# Reshaping a minibinder against a cyclophilin-like domain

The target was a cyclophilin TM1367-like domain-containing protein from Thermoplasmata: MDILCDVDGGISLKIRVREDATPTTEALLSALPFEGCASRWGDEVYFGAPFHTLLEEDARADMDVGEVAYWPDGDALALFFGKTPASIDDRPRAYSKCNVVGRMVSDPTILGAVRPGTRIRLSRL

The starting binder had 65 residues: QKRPRPRVKLYDENGDEIDPMPMQYIAQDYYEEQGVEFDENEPEEITVSPEEIEEILEWHREKNR

Here is the predicted structure of the unmutated complex.
């Protein structure tokens, strides 16, 4: 299932939610539509999620470019598009384990223009 | 299980708050490992230099290798 991510300033991305349902993907889809305010941490944009789920068995901190994950420590969704301050190589790395919910099927490098405080909206296509 | 909010707020040498929340958690862990205790009820405000920020981040990377 694909969902729409709109960022103020004319940025729009399509996110493909992982096909295997998890408690986190179910909570995400049930909460749509919602919005939050962006924070930046290197090449990561994150924003508050209106739900809370526990760490899942396949949770990890090491991400690939384009992955979207839920961060339980901050109750946030994170959009990874490159190195973060936690990275030990050229791949994204979260501060702590996240539940992966999908990936951006649009070019995620356009997120480099997002400033802290920018409004982000998630909705169904 | 939800982690408690950070008990540390970081500021640069100009007095501007360093915000994102991951950095606040990393700094808290770093100082606690050195024996610093934080107030349960009130965030501790800490001013950090660019050099201290990099030291804290490098510690975090090495800890989690």
């Amino acid at each position: 299932m694909d969902i729409l991510c709109d960022v103020d300033g004319g940025i729009s991305l399509k996110i493909r939610v992982r096909e295997d349902a998890t408690p986190t993907t179910e909570a995400l889809l049930s909460a749509l539509p919602f919005e939050g305010c962006a924070s930046r941490w290197g090449d990561e944009v994150y924003f508050g999620a209106p739900f809370h789920t526990l760490l899942e068995e396949d949770a990890r901190a090491d991400m690939d470019v384009g992955e979207v994950a839920y961060w339980p420590d901050g109750d946030a969704l994170a959009l990874f598009f490159g190195k973060t301050p936690a990275s030990i190589d050229d791949r994204p790395r979260a501060y702590s384990k996240c539940n992966v919910v999908g990936r951006m099927v649009s070019d995620p490098t356009i997120l480099g223009a997002v400033r802290p405080g920018t409004r982000i909206r998630l909705s169904r296509l | 299980q939800k982690r408690p909010r950070p008990r540390v707020k970081l500021y640069d040498e100009n007095g501007d708050e360093i915000d994102p929340m991951p950095m606040q958690y990393i700094a808290q862990d770093y100082y606690e490992e050195q024996g610093v205790e934080f107030d349960e009820n009130e965030p501790e405000e800490i001013t950090v230099s660019p050099e201290e920020i990099e030291e804290i981040l490098e510690w975090h990377r090495e800890k989690n290798r």

The site centred on the target's aromatic Trp41, Tyr46, Trp71 and Tyr95, which met the binder's first helix. The binder's N-terminal loop reached the target's acidic Asp73 and Asp75, and its second helix lay along the target loop from Pro85 to Ile88.

All structures and changes in binding described here were computed, and none was measured. Each variant was built on, and compared with, the best design so far, the incumbent.

## The N-terminal loop and its neighbours

The first variant was Q1K/R3L. The binder's Gln1 had grazed the target's His52 and Leu54, while Arg3 lay against the target's Asp73 and hydrogen-bonded to its Tyr95. Computed binding went down, and the binder could not be placed reliably. Leucine offers neither a charge nor a side-chain hydrogen bond, a plausible handicap beside an aspartate.

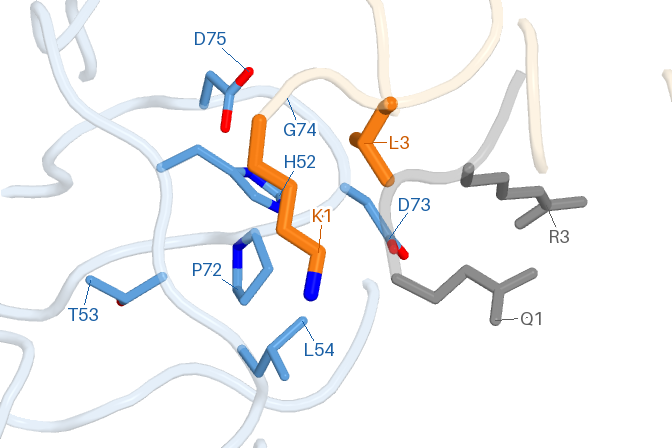
Q1K/R3L overlaid on the earlier pose near the target's His52, Leu54 and Asp73, with old side chains gray, new ones orange and target residues blue. Throughout, dashed lines are the polar contacts of just the one model drawn; the text counts only contacts that most of the models share.

R3L/P20Y/Y25L changed the same arginine along with Pro20, which touched the target's Trp41 and Tyr46, and Tyr25, which touched its Trp71 and Tyr95. It came out behind in the prediction, with an uncertain pose. Giving up a ring between two target aromatics may have added to any cost at position 3.

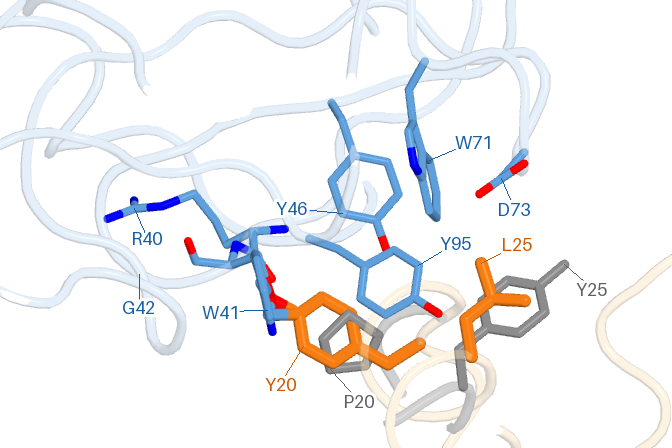
P20Y and Y25L beside the target's Trp41, Tyr46, Trp71 and Tyr95.

In K2D/P20Y/D29H, the Pro20 swap accompanied changes to Lys2, which touched the target's His52 and formed a salt bridge with its Asp75, and Asp29, hydrogen-bonded to its Tyr95. The modelled interaction got weaker, and no dependable arrangement emerged. Aspartate at position 2 would be expected to repel the lysine's former partner.

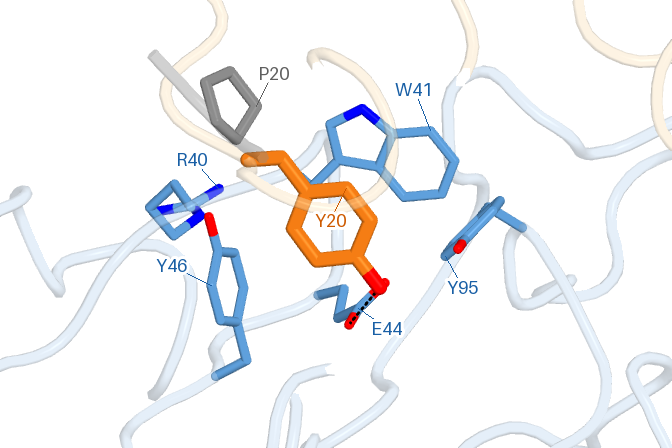
P20Y near the target's Arg40, Trp41 and Tyr46.

R3K/R61H replaced both Arg3 and Arg61, the latter hydrogen-bonded to the backbone of the target's Pro85 and touching its Ala86 and Ile88. It scored below the incumbent, still the starting design, and its pose was doubtful. Both replacements lack arginine's reach and its broad set of hydrogen-bond donors, which may have mattered.

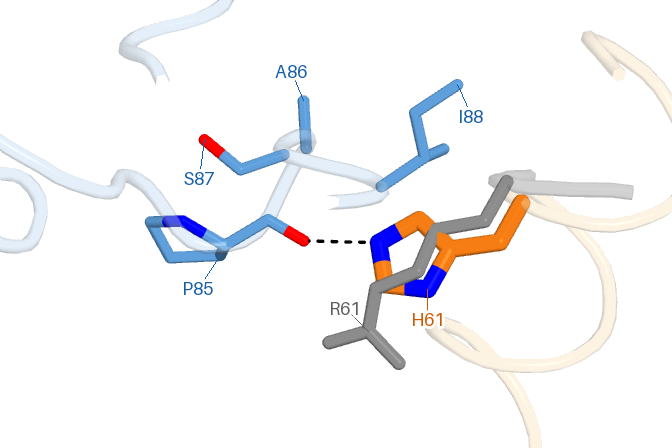
R61H beside the target's Pro85, Ala86 and Ile88.

## The two helices

Next came M21L/R65L. The binder's Met21 leaned on the target's Trp71 and made a backbone hydrogen bond to its Tyr46, while Arg65 brushed its Ile88 and Arg93. Computed binding went up sharply, and this became the incumbent. Leu21 kept methionine's contacts, Leu65 only skimmed the target's Arg93, and Pro20 lost touch with the target's Tyr46. These contacts did not explain the gain.

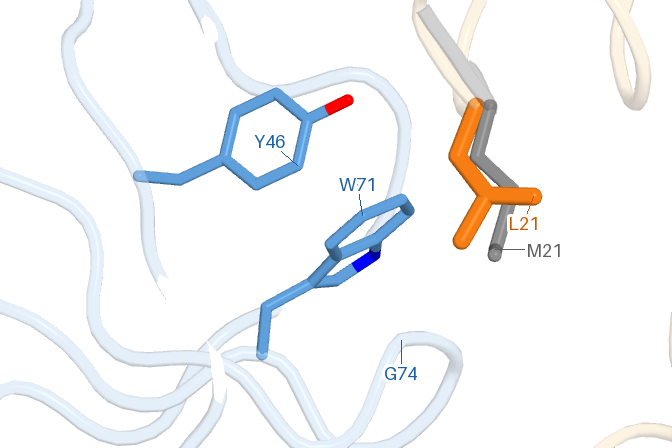
M21L beside the target's Tyr46 and Trp71.

I26V/H60F/L65R restored the terminal arginine and altered Ile26, which touched the target's Trp41 and Tyr95, and His60, which rested on that tyrosine and hydrogen-bonded to its backbone. The modelled interaction got stronger, and all three swaps were kept. Val26 held the same partners, Arg65 regained its light contacts, and Phe60 lost the hydrogen bond but touched the target's Ala86 as well as Tyr95. A nonpolar ring may suit that surface better, though no swap was isolated.

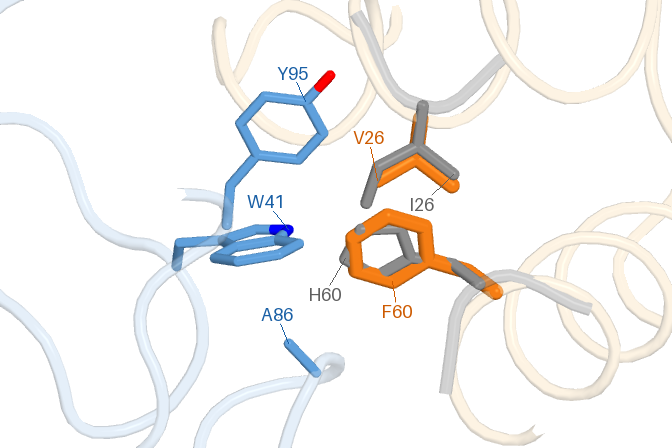
I26V and H60F near the target's Trp41, Ala86 and Tyr95.

Y25N/F60Y/R61V changed that new phenylalanine, together with Tyr25 at the target's Trp71 and Tyr95, and Arg61 at its Pro85 loop. It fell far behind in the prediction and could not be positioned with confidence. Asparagine offers little surface to aromatic rings, and valine's side chain cannot hydrogen-bond, so either could have been costly.

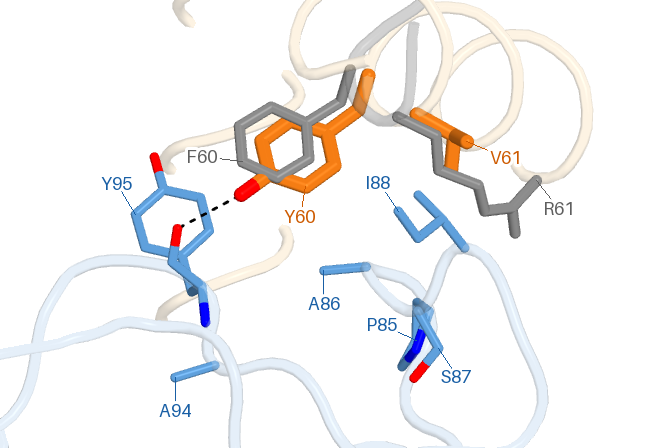
F60Y and R61V near the target's Pro85, Ala86, Ile88 and Tyr95.

P20A/L21I/E44Q involved Pro20 at the target's Trp41, Leu21 at its Tyr46 and Trp71, and the binder's Glu44, which had no lasting target contact. It came out ahead in the prediction and took over as incumbent. Ala20 and Ile21 kept the same partners, and Gln44 stayed clear of the target. Elsewhere, the binder's Lys2 gained contact with the target's His52, Met23 with its Trp41, and Tyr25 hydrogen-bonded to its Asp73 backbone, while Pro22 left its Tyr95. The first helix may have settled into a slightly different seat.

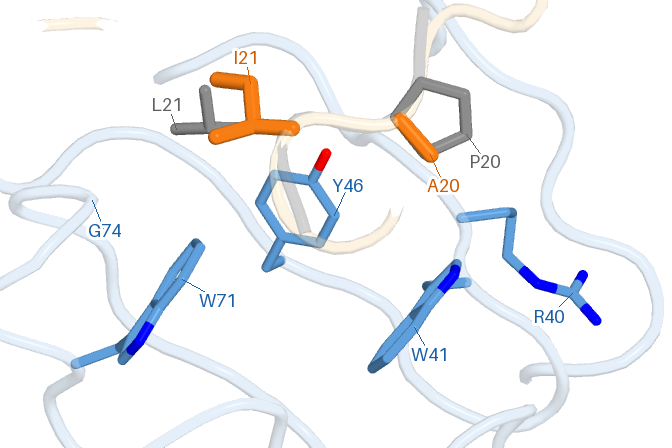
P20A and L21I beside the target's Trp41, Tyr46 and Trp71.

## The aromatic patch and its flanks

P22W/M23I/Y25W changed Pro22, nestled among the target's Trp41, Tyr46 and Trp71, along with Met23 at its Trp41 and the newly hydrogen-bonded Tyr25. Computed binding dropped steeply, leaving no trustworthy pose. Two added tryptophans probably crowded a surface already lined with large rings.

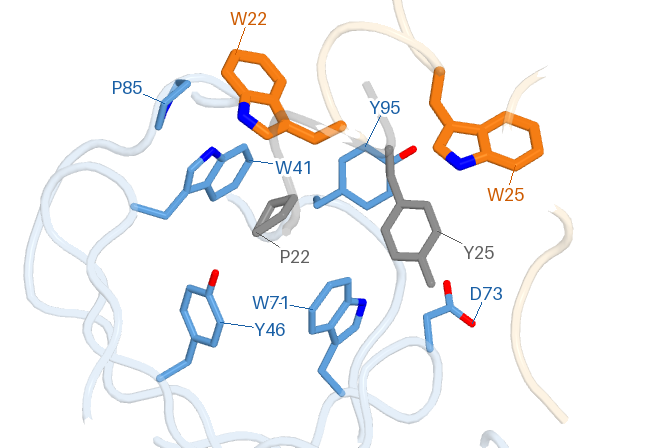
P22W and Y25W among the target's Trp41, Tyr46, Trp71 and Tyr95.

K2L/Y25P replaced the lysine paired with the target's Asp75 and the tyrosine spanning its Trp71, Asp73 and Tyr95. The modelled interaction became much weaker and the placement uncertain. Leucine cannot form the salt bridge, and proline may have distorted the helix besides removing an aromatic contact.

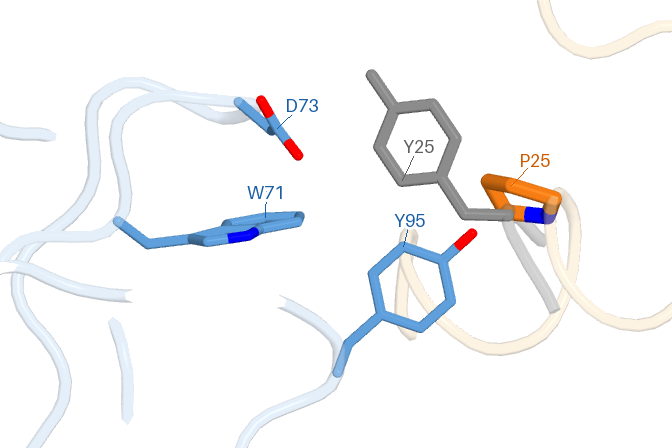
Y25P beside the target's Trp71, Asp73 and Tyr95.

In R3N/A20D/R61W, the outgoing residues were Arg3, now salt-bridged to the target's Asp73 and hydrogen-bonded to its Tyr95, Ala20 at its Trp41, and Arg61 at its Pro85 and Ile88. The variant scored far below the incumbent, without a reliable pose. Losing both arginines while putting a carboxylate against a tryptophan offered several possible causes.

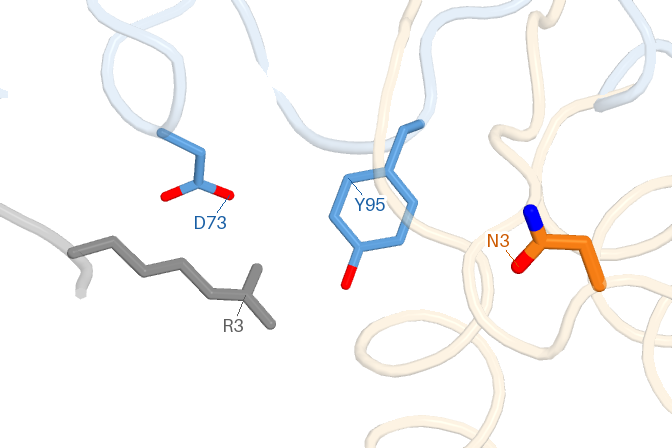
R3N overlaid on the earlier pose, with the target's Asp73 and Tyr95.

R3K/Y25F/F60W made conservative changes to Arg3 and Tyr25, both partners of the target's Asp73 and Tyr95, and to Phe60, at its Ala86 and Tyr95. Computed binding went down a long way. Lys3 held no steady contact, and Lys2 slipped from the target's His52. Phe25 kept its neighbours but lost the hydrogen bond, while Trp60 retained both partners. The missing polar links were the likeliest cause, suggesting that a positive charge at 3 and a ring at 25 were not enough.

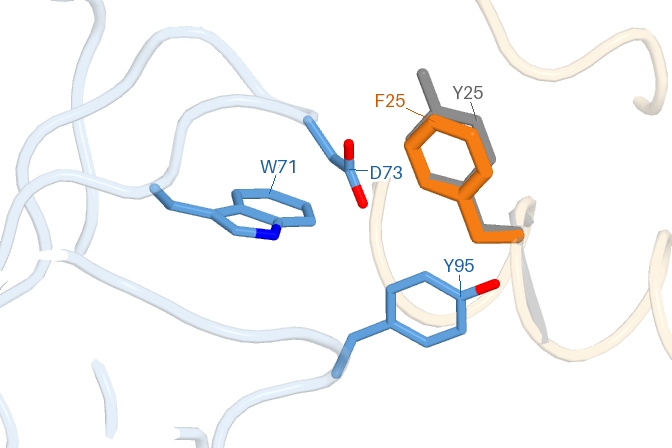
Y25F beside the target's Trp71, Asp73 and Tyr95.

## The Pro85 loop and the Tyr95 region

L57W/R61Q altered the binder's Leu57 and Arg61, both in contact with the target's Pro85. It trailed badly in the prediction, and its pose was unsettled. Tryptophan may have been too bulky, or glutamine too short to reach the target backbone.

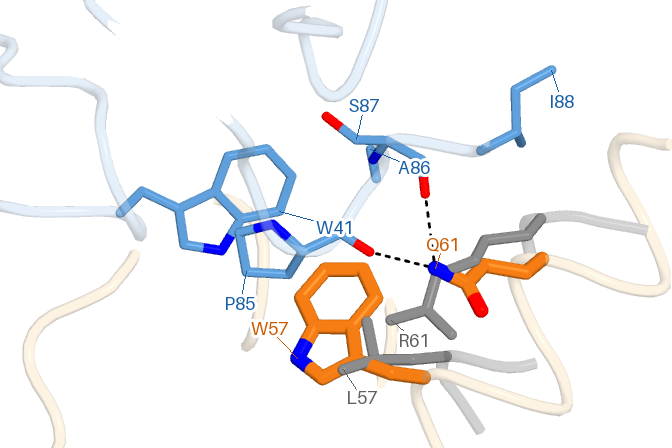
L57W and R61Q near the target's Pro85, Ala86 and Ile88.

L57P/R61K changed the same pair at the target's Pro85. The modelled interaction was much weaker, again with no secure placement. Proline probably disrupted the second helix, so this said little about lysine by itself.

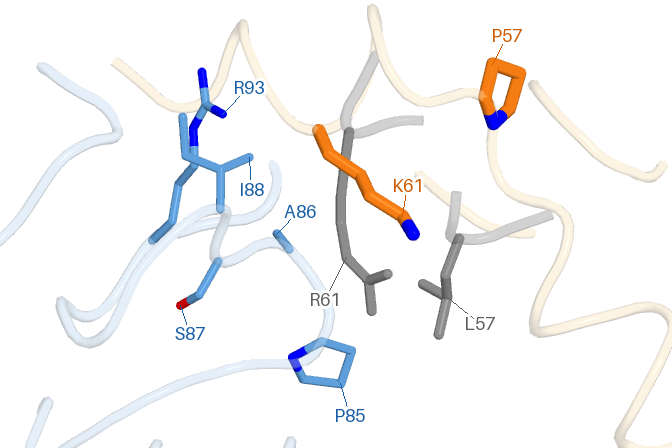
L57P and R61K overlaid on the earlier pose, near the target's Pro85 and Ile88.

P22R/R61N/R65I replaced the proline in the target's aromatic cluster and both binder arginines touching its Ile88. Computed binding fell heavily, and the pose was unreliable. A long, charged side chain probably fitted poorly where compact proline had sat, and asparagine may have fallen short of the target's Pro85.

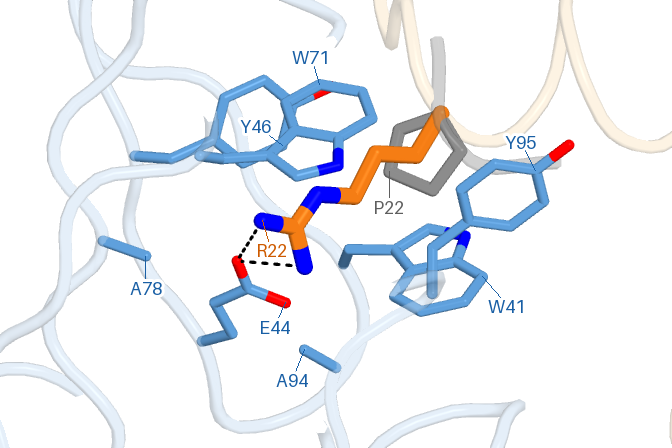
P22R among the target's Trp41, Tyr46 and Trp71.

R3L/Y25H/F60R changed three binder residues that all touched the target's Tyr95. It scored far below the incumbent and could not be placed with any certainty. The swaps probably removed the salt bridge to the target's Asp73 and thinned the aromatic contact around its Tyr95.

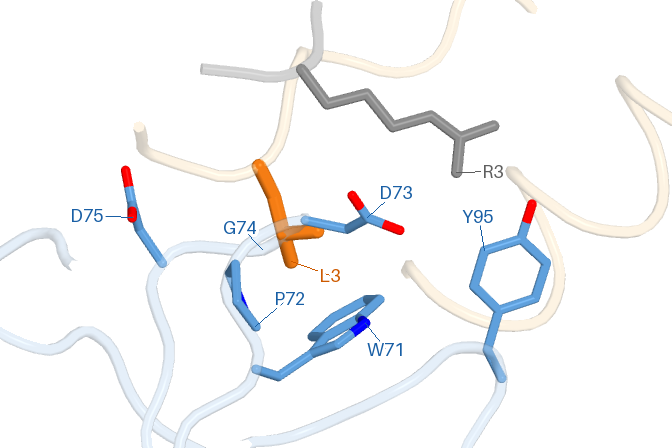
R3L overlaid on the earlier pose, near the target's Asp73 and Tyr95.

## What the target wants

The best design carried P20A/M21I/I26V/E44Q/H60F and came out far ahead of the start in the prediction, with a confidently modelled interface: QKRPRPRVKLYDENGDEIDAIPMQYVAQDYYEEQGVEFDENEPQEITVSPEEIEEILEWFREKNR

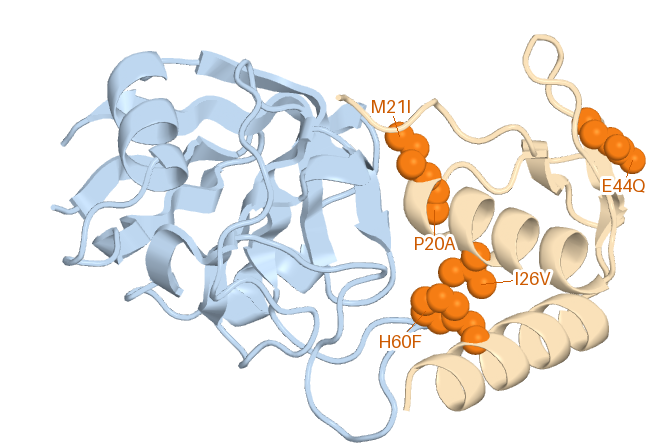
The final complex, with the target pale blue, the binder pale orange and side chains that differ from the start as orange spheres.

The predictions favored a nonpolar face against the target's aromatic patch: small Ala20, branched Ile21 and Val26, compact Pro22, and Met23. They favored tyrosine at binder position 25, for both its ring and its hydrogen bond. On the second helix, the preferred design had Phe60 against the target's Ala86 and Tyr95, and Leu57 against its Pro85.

Around that core, the predictions favored long, basic side chains: Lys2 for the target's Asp75, Arg3 for its Asp73 and Tyr95, and Arg61 for its Pro85 backbone. The binder's Asp29 and Asn64 added hydrogen bonds to the target's Tyr95 and Arg93, respectively.

The changes to avoid, by these predictions, were replacing Lys2, Arg3, Tyr25 or Arg61, putting bulk or charge at 20 or 22, and introducing proline within either helix. Every variant combined swaps, so these preferences remain inferences about individual positions.